# Tuning a nanobody against a Triparma BART domain-containing protein

Target, from a BART domain-containing protein of Triparma: MTSTRTAALLLSVARHCLSVDLLSSWETFMAEKEPVFLSLPPEEDSEYSLDFTKVHEEFEEIVQSQIGAFLEVEGVSMAEFGEMLVNARNIPAGDSEESSQAAAFVELLVGLVEFRAFVDIMRSRDKRNYYFQILKMWRSSLK

Starting nanobody: EVQLVESGGGVVQPGGSLRLSCVASRITYPLFPMAWYRQTPGNQRDWLATIFFFGSTQYADSVKGRFTVSRDNAKNTVYLQMNSLRPEDTALYYCRDLMFLYWGQGTLVTVSS

Predicted starting complex, target first:
């Protein structure tokens, strides 16, 4: 029964990921890769999906590296973190304020590594800008 | 800051249906997680349902299959569709944002014959 410890760790990872430096790195990466996603309509050329996949994998590697470096400092293995993600998705979001914010972060992280959600964000500058505006506001509100 | 206003509460017979609305303000495109709770006198607020950033949902066992949470981003509104209502569903219903942890003021649902 480590749900309180799991929520606390997940929120510390959230604070790390939403930090000024890391959010800026995500914004920069997405801005630099935007042309890949605006070059062709998806329905006209299946080969564009390979380029989309490659960029998505690069983003995943960046996020994994950033989280891994933080976890190493915290003395938590990637395997332990993976178990915490699975457990957090099985715990109802409304158990506590900490668990609610932790669940929101887990769904954010899982959603960002899902290919279709990533492509949707990359293909709309307005959505992407709004999303980062919200994340920056959230950074100030995390417990 | 986010401001949340619930509406749609009222009196309904057992077995009836009701749709609650939660309007978020002060954010132009609210795509953030929202949850519904309810409270009876003398008790803590009970979690019912959550809708997350990308549309995934969770429900408390007591309402699963009867209640549905959904979102209309163009209207900055989250809904709770409540079907097959029972007298024990009588409560003050609240919405809450899960990023900033603000509460609405609540809307009353009464289920009685």
């Amino acid at each position: 029964m480590t749900s309180t410890r799991t929520a606390a760790l997940l929120l510390s990872v959230a604070r790390h990921c939403l930090s000024v430096d890391l959010l800026s790195s995500w914004e920069t990466f997405m801005a630099e890769k935007e042309p890949v996603f605006l070059s062709l309509p998806p329905e006209e050329d299946s080969e564009y999906s390979l380029d989309f996949t490659k960029v998505h994998e690069e983003f995943e590697e960046i996020v994994q590296s950033q989280i891994g470096a933080f976890l190493e400092v915290e003395g938590v293995s990637m395997a332990e973190f993976g178990e915490m993600l699975v457990n957090a998705r099985n715990i109802p979001a409304g158990d506590s304020e900490e668990s609610s914010q932790a669940a929101a972060f887990v769904e954010l992280l899982v959603g960002l590594v899902e290919f279709r959600a990533f492509v949707d964000i990359m293909r709309s500058r307005d959505k992407r800008n709004y999303y980062f505006q919200i994340l920056k506001m959230w950074r100030s509100s995390l417990k | 800051e986010v401001q949340l206003v619930e509406s749609g509460g009222g009196v309904v017979q057992p077995g009836g249906s009701l749709r609650l609305s939660c309007v978020a303000s002060r954010i132009t495109y609210p795509l953030f997680p929202m949850a519904w709770y309810r409270q009876t006198p003398g008790n803590q607020r009970d979690w019912l349902a959550t809708i997350f950033f990308f549309g995934s949902t969770q429900y408390a066992d007591s309402v699963k299959g009867r209640f549905t949470v959904s979102r209309d981003n163009a209207k900055n509104t989250v809904y709770l569709q409540m079907n097959s209502l029972r007298p024990e569903d009588t409560a003050l219903y609240y919405c809450r944002d899960l990023m900033f942890l603000y509460w609405g003021q609540g809307t009353l649902v009464t289920v009685s014959s």

The site is mostly helical. On the target, a loop at P92–S96 leads into a helix carrying E97, S100, A104, E107 and L108, beside a hydrophobic surface formed by Y130, Y131, I134, M137 and W138. The nanobody engages it with all three binding loops (CDRs) and framework residues Y37 and W47. Numbering is sequential along each chain, not by an antibody scheme.

All structures and binding effects here are computed rather than measured, and may be mistaken. Each trial mutates the baseline, meaning the best nanobody so far.

## Trial 1: P30Q, F53Y, L101D

In CDR1, P30 grazes target Y130. In CDR2, F53 meets target A104, L108 and W138, and in CDR3, L101 meets target E97, Q101 and K143. Taken together, the mutations appear to disfavor predicted binding and are dropped. The variant cannot be placed reliably, so contacts offer no explanation.

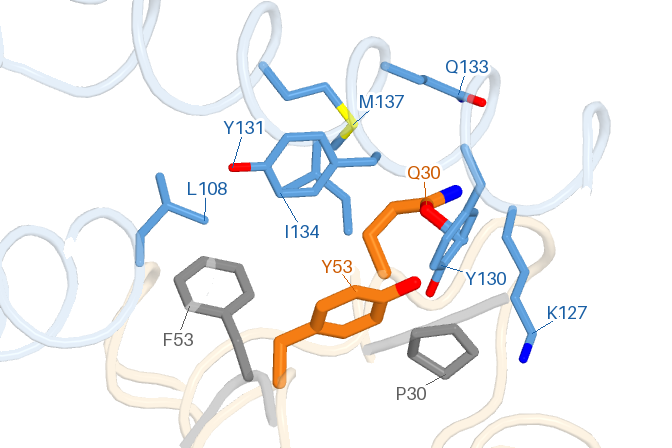
F53Y and P30Q near target L108, Y130 and I134, with old side chains gray, new ones orange and target residues blue. These views use one predicted model apiece and draw its polar contacts as dashes; the text follows the consensus of the predictions, so the two can differ.

## Trial 2: F53Y

This mutation adds a hydroxyl to the ring lying against target A104, L108 and W138. F53Y is predicted to be favorable for binding and enters the baseline. Y53 now contacts target E107, including through a backbone hydrogen bond, while binder S56 loses its bond to that glutamate. The more polar ring may prefer a position away from the hydrophobic patch.

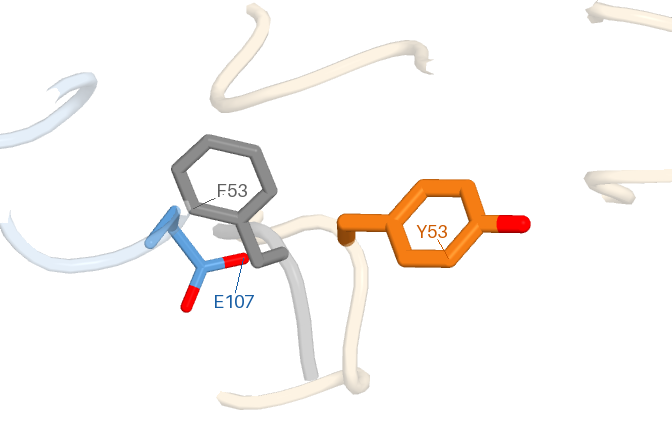
F53Y beside target E107, with the old binder laid onto the new pose.

## Trial 3: Q58N

Q58 in CDR2 hydrogen-bonds to the target backbone at R89, I91 and A93. Under Q58N, predicted binding is much worse, and the baseline stands. No dependable pose emerges. Asparagine is one methylene shorter, so its amide may fall short of that backbone in this arrangement.

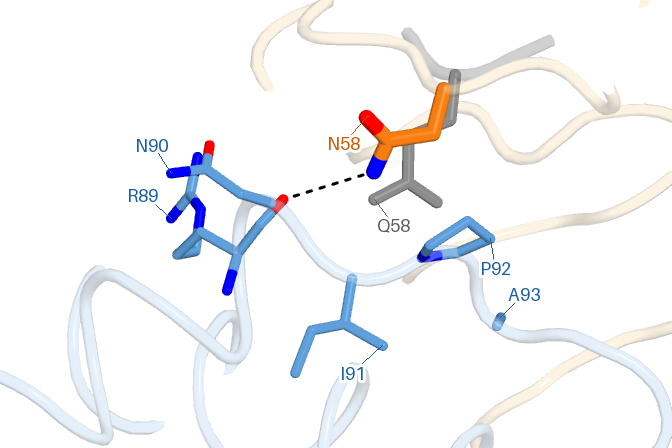
Q58N beside target R89 through A93.

## Trial 4: L101D

Aspartate replaces a leucine that touches target E97 and Q101. The prediction marks L101D as strongly affinity-reducing, so it is dropped. The variant has no trustworthy pose. Lost leucine packing may matter in this baseline, but contacts cannot confirm that.

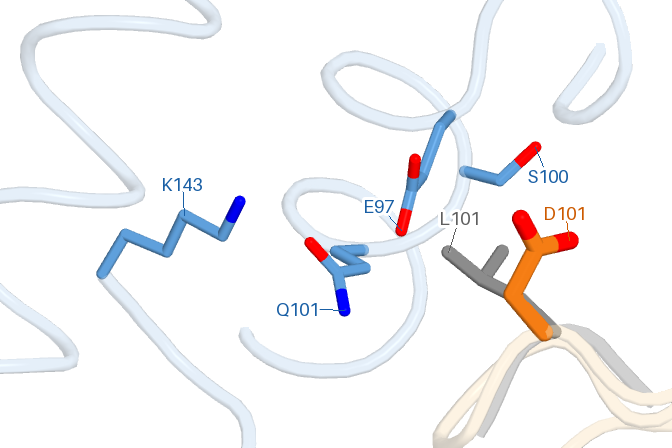
L101D among target E97, S100, Q101 and K143.

## Trial 5: Y29R, P33W, F100W

In CDR1, Y29 brushes target Y130 and Y131, and P33 rests on target A104. In CDR3, F100 covers target I134, M137 and W138. Together, the mutations appear to disfavor predicted binding heavily, and none is kept. No clear pose results. The bulky tryptophans may crowd the interface, though no mutation is isolated.

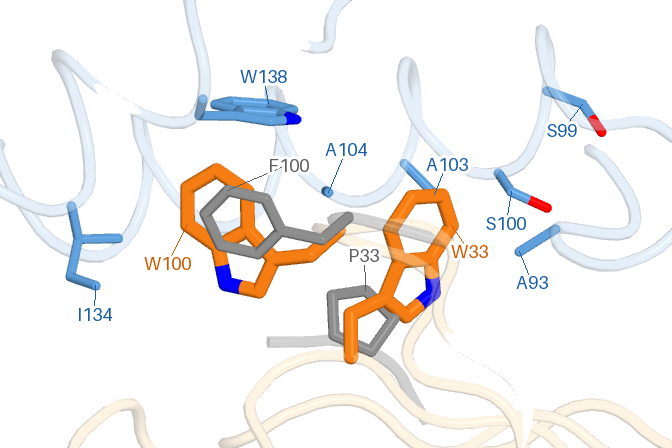
F100W and P33W near target A104, I134 and W138, with the variant laid onto the earlier pose.

## Trial 6: Y53F, Q58N, M99P

Y53 contacts target E107, and Q58 bonds to the target backbone. M99 in CDR3 touches target A104, I134 and W138, with backbone hydrogen bonds to target Q101 and W138. The set is predicted to be very unfavorable for binding and is discarded. The pose is uncertain. Proline removes a backbone hydrogen-bond donor, but Q58N alone already causes a large predicted loss here.

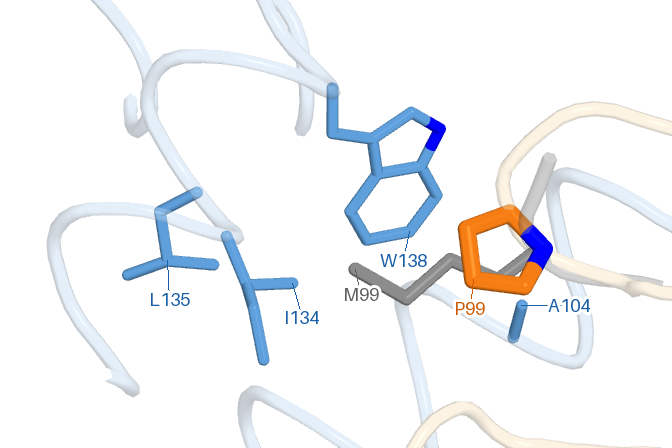
M99P near target A104, I134 and W138.

## Trial 7: P30N, T50I, L98F

P30 lies against target Y131 and I134, T50 in CDR2 against target A93, and L98 in CDR3 against target A93 and S100. Under these mutations, modelled binding is much worse, leaving the baseline unchanged. With no reliable pose, crowding around target A93 is only a guess.

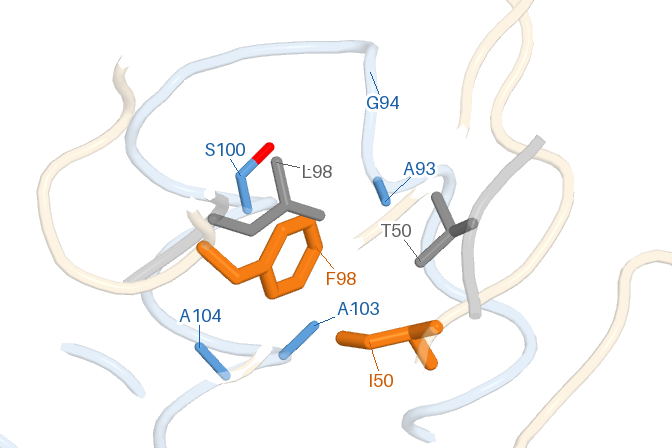
L98F and T50I near target A93, S100 and A104.

## Trial 8: P33V, F52N, Q58N

P33 touches target A104, F52 in CDR2 touches target A103 and E107, and Q58 bonds to the backbone of target R89, I91 and A93. The prediction marks this combination as strongly affinity-enhancing, and it becomes the baseline.

The nanobody shifts. V33 meets target A104 and E107, N52 hydrogen-bonds to that glutamate, and N58 leans on target R89. Binder Y29 also reaches target I134 and M137. The new pose may remove the need for glutamine's reach, which would explain why Q58N is tolerated here. No single mutation can take the credit.

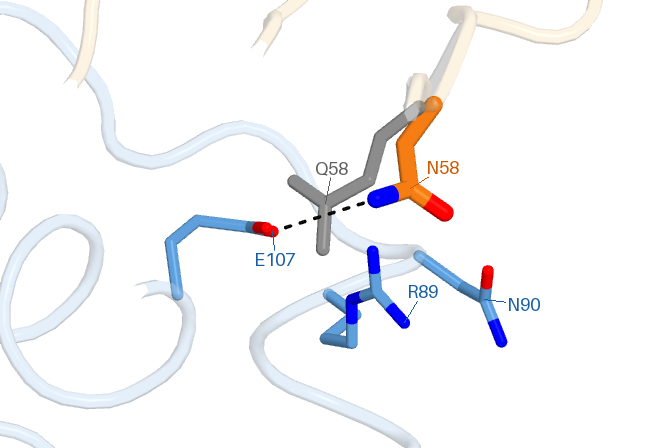
Q58N with target R89, N90 and E107, the old binder laid onto the new pose.

## Trial 9: Y29F, P30Q, L101D

Y29 covers target Y130, I134 and M137, P30 touches target Y130, and L101 touches target E97 and Q101. Taken together, the mutations appear to favor predicted binding, and all are carried forward.

F29 keeps the same partners, Q30 adds a backbone hydrogen bond to target Y130, and D101 contacts target E97 and S100. Binder F32 gains target Y130, and binder Y37 bonds to the backbone of target A93. The cost of L101D seems to depend on its surroundings, or is outweighed here.

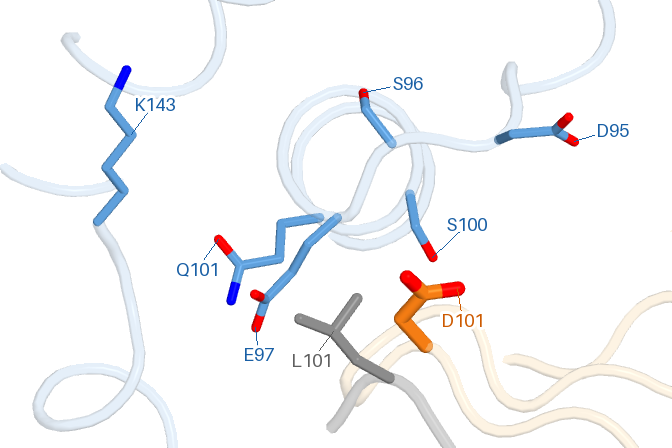
L101D near target E97, S100 and Q101.

## Trial 10: L98Q, F100R, D101N

L98 touches target A104 and has a backbone hydrogen bond to target S100. F100 covers target M137 and W138, while D101 meets target E97 and S100. The trio is computed to be highly unfavorable for binding and is dropped. Q98 and N101 retain those partners, but R100 finds no lasting contact, making the lost ring a likely cause.

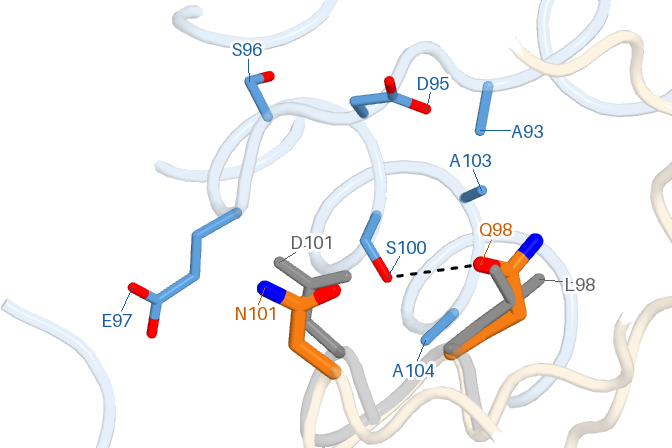
L98Q and D101N near target E97, S100 and A104.

## Trial 11: F29Y, N52F, Y53F

These mutations restore starting residues. F29 covers target Y130, I134 and M137, N52 now only skims target E107 and G111, and Y53 meets target K127 and Y131. Under the reversions, predicted binding is much worse, so the baseline holds.

Y29 loses target Y130, F53 moves onto it, and F52 meets target L108 and G111. Binder F54 loses target G111, and binder S56 loses its bond to target R89, suggesting a less suitable CDR2 arrangement.

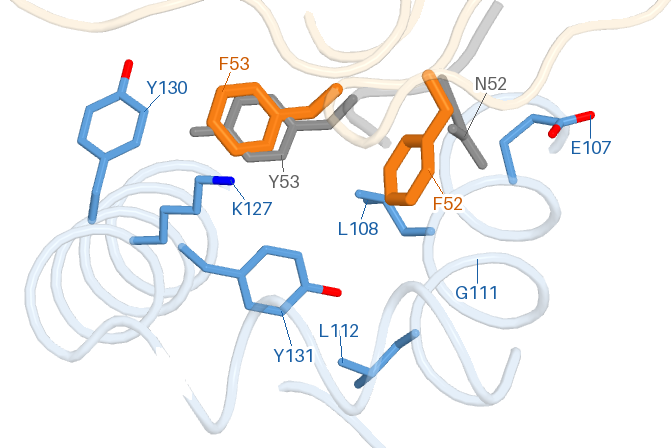
N52F and Y53F near target L108, G111, K127 and Y130.

## Trial 12: L98I

An isomer replaces the leucine that touches target A104 and shares a backbone hydrogen bond with target S100. Taken on its own, L98I appears to disfavor predicted binding sharply and is not kept. I98 touches target A103 and A104 but loses the bond, and binder Y53 leaves target K127 and Y131. Branching closer to the backbone may unsettle how the nanobody sits.

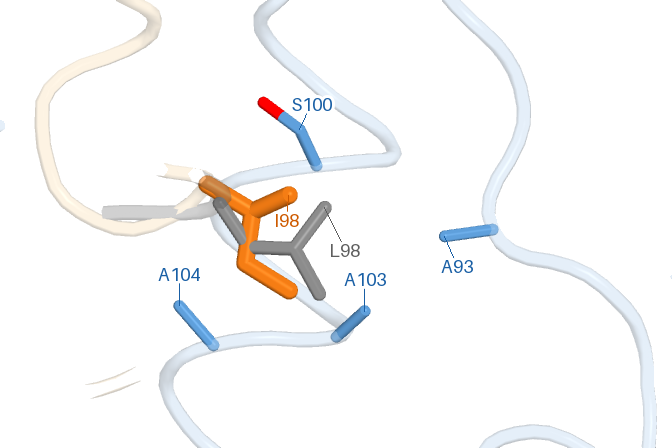
L98I beside target S100, A103 and A104.

## Trial 13: N58R

N58 rests against target R89. N58R is predicted to be unfavorable for binding, so asparagine stays. R58 keeps the contact and adds a hydrogen bond to that residue's backbone, but brings positive charges together. Repulsion probably outweighs the new bond.

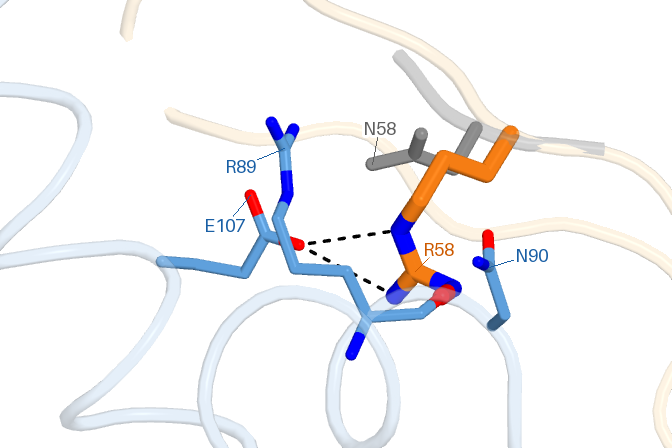
N58R near target R89, N90 and E107.

## Trial 14: Q30L

Q30 touches target Y130 and shares a backbone hydrogen bond with it. The prediction marks Q30L as roughly affinity-neutral, and the baseline retains glutamine. L30 keeps the contact without the bond, suggesting that this bond contributes little or that leucine packing compensates.

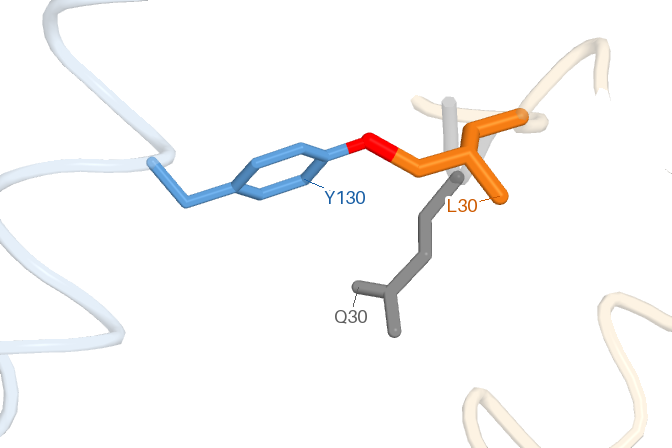
Q30L beside target Y130.

## Trial 15: F100R

F100 lies over target M137 and W138. Taken on its own, F100R appears to disfavor predicted binding strongly and is dropped. R100 has no stable partner, and binder M99 loses target L108. A charged side chain probably suits this hydrophobic patch poorly, which could also account for trial 10.

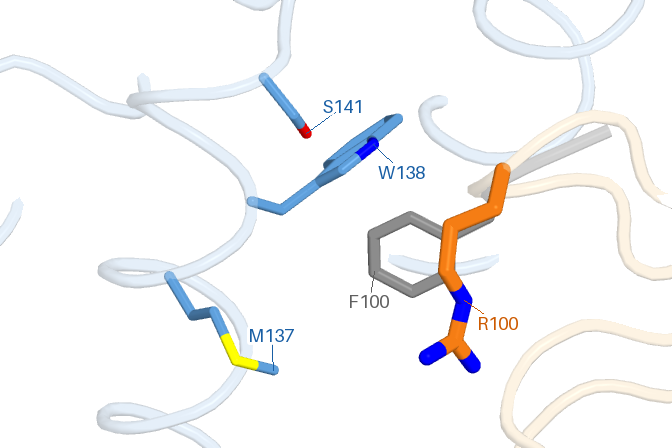
F100R near target M137, W138 and S141.

## Trial 16: F54M, S56H, L98V

In CDR2, F54 meets target G111, A117 and Y131, and S56 hydrogen-bonds to target R89. L98 engages target S100 and A104. The set is predicted to be very unfavorable for binding and is discarded. No convincing pose appears. Valine branches like isoleucine and may share its problem, but the CDR2 mutations could also contribute.

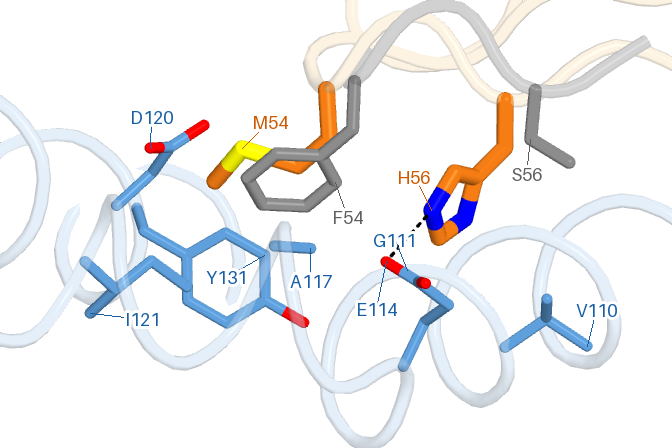
F54M and S56H near target G111, A117 and Y131.

## Trial 17: V33P, Y53F, D101L

V33 touches target A104, E107 and L108, Y53 touches target K127 and Y131, and D101 touches target E97 and S100. Under these reversions, computed binding is much worse, and none is adopted.

The pose shifts: P33 lacks the contact with target L108, F53 moves to target A117, and L101 keeps only target E97. Binder F32 loses target Y130 and Y131, so poorer CDR1 packing may contribute.

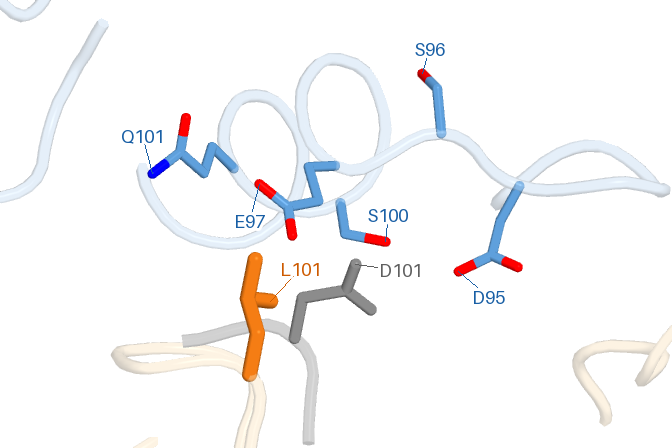
D101L near target E97, S100 and Q101.

## Trial 18: L98G, M99I, D101G

L98 engages target S100 and A104, M99 spans target A104, L108, I134 and W138, and D101 meets target E97 and S100. The prediction marks the set as strongly affinity-reducing, and the baseline stays. The glycines hardly reach the target, and I99 retains only target W138. Lost packing and a floppier CDR3 are plausible causes.

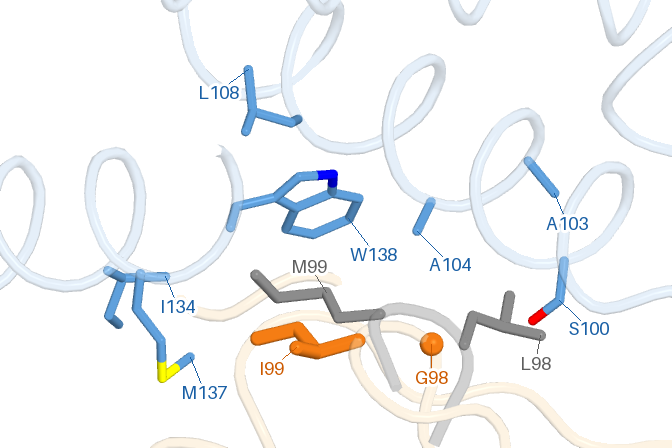
M99I and L98G near target S100, A104, L108 and W138.

## The final design and what the target favors

The best design comes from trial 9 and carries Y29F, P30Q, P33V, F52N, F53Y, Q58N and L101D. Its interface is modelled with confidence, and it is predicted to bind far better than the starting nanobody.

Final nanobody: EVQLVESGGGVVQPGGSLRLSCVASRITFQLFVMAWYRQTPGNQRDWLATINYFGSTNYADSVKGRFTVSRDNAKNTVYLQMNSLRPEDTALYYCRDLMFDYWGQGTLVTVSS

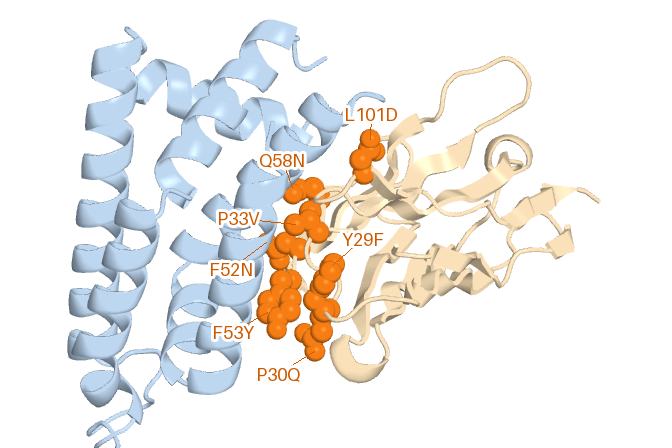
The final complex, with the target pale blue, the binder pale orange and side chains that differ from the start as orange spheres.

The predictions favor a hydrophobic CDR3 core: leucine at 98 against target A104, methionine at 99 between target L108, I134 and W138, and phenylalanine at 100 over target M137 and W138. In CDR1, the favored design lays aromatic F29 and F32 around target Y130 and I134, with compact V33 near target L108. Binder position 30 accepts glutamine or leucine.

In CDR2, the predictions favor tyrosine at 53, alongside aromatic F54 and small polar residues at 52, 56 and 58, the last two facing target R89. Binder N58 and D101 are supported only with their accompanying mutations, since each lowers predicted binding when introduced alone.

The predictions argue against arginine at binder positions 58 and 100, branching near the backbone at 98, and stripping side chains from CDR3.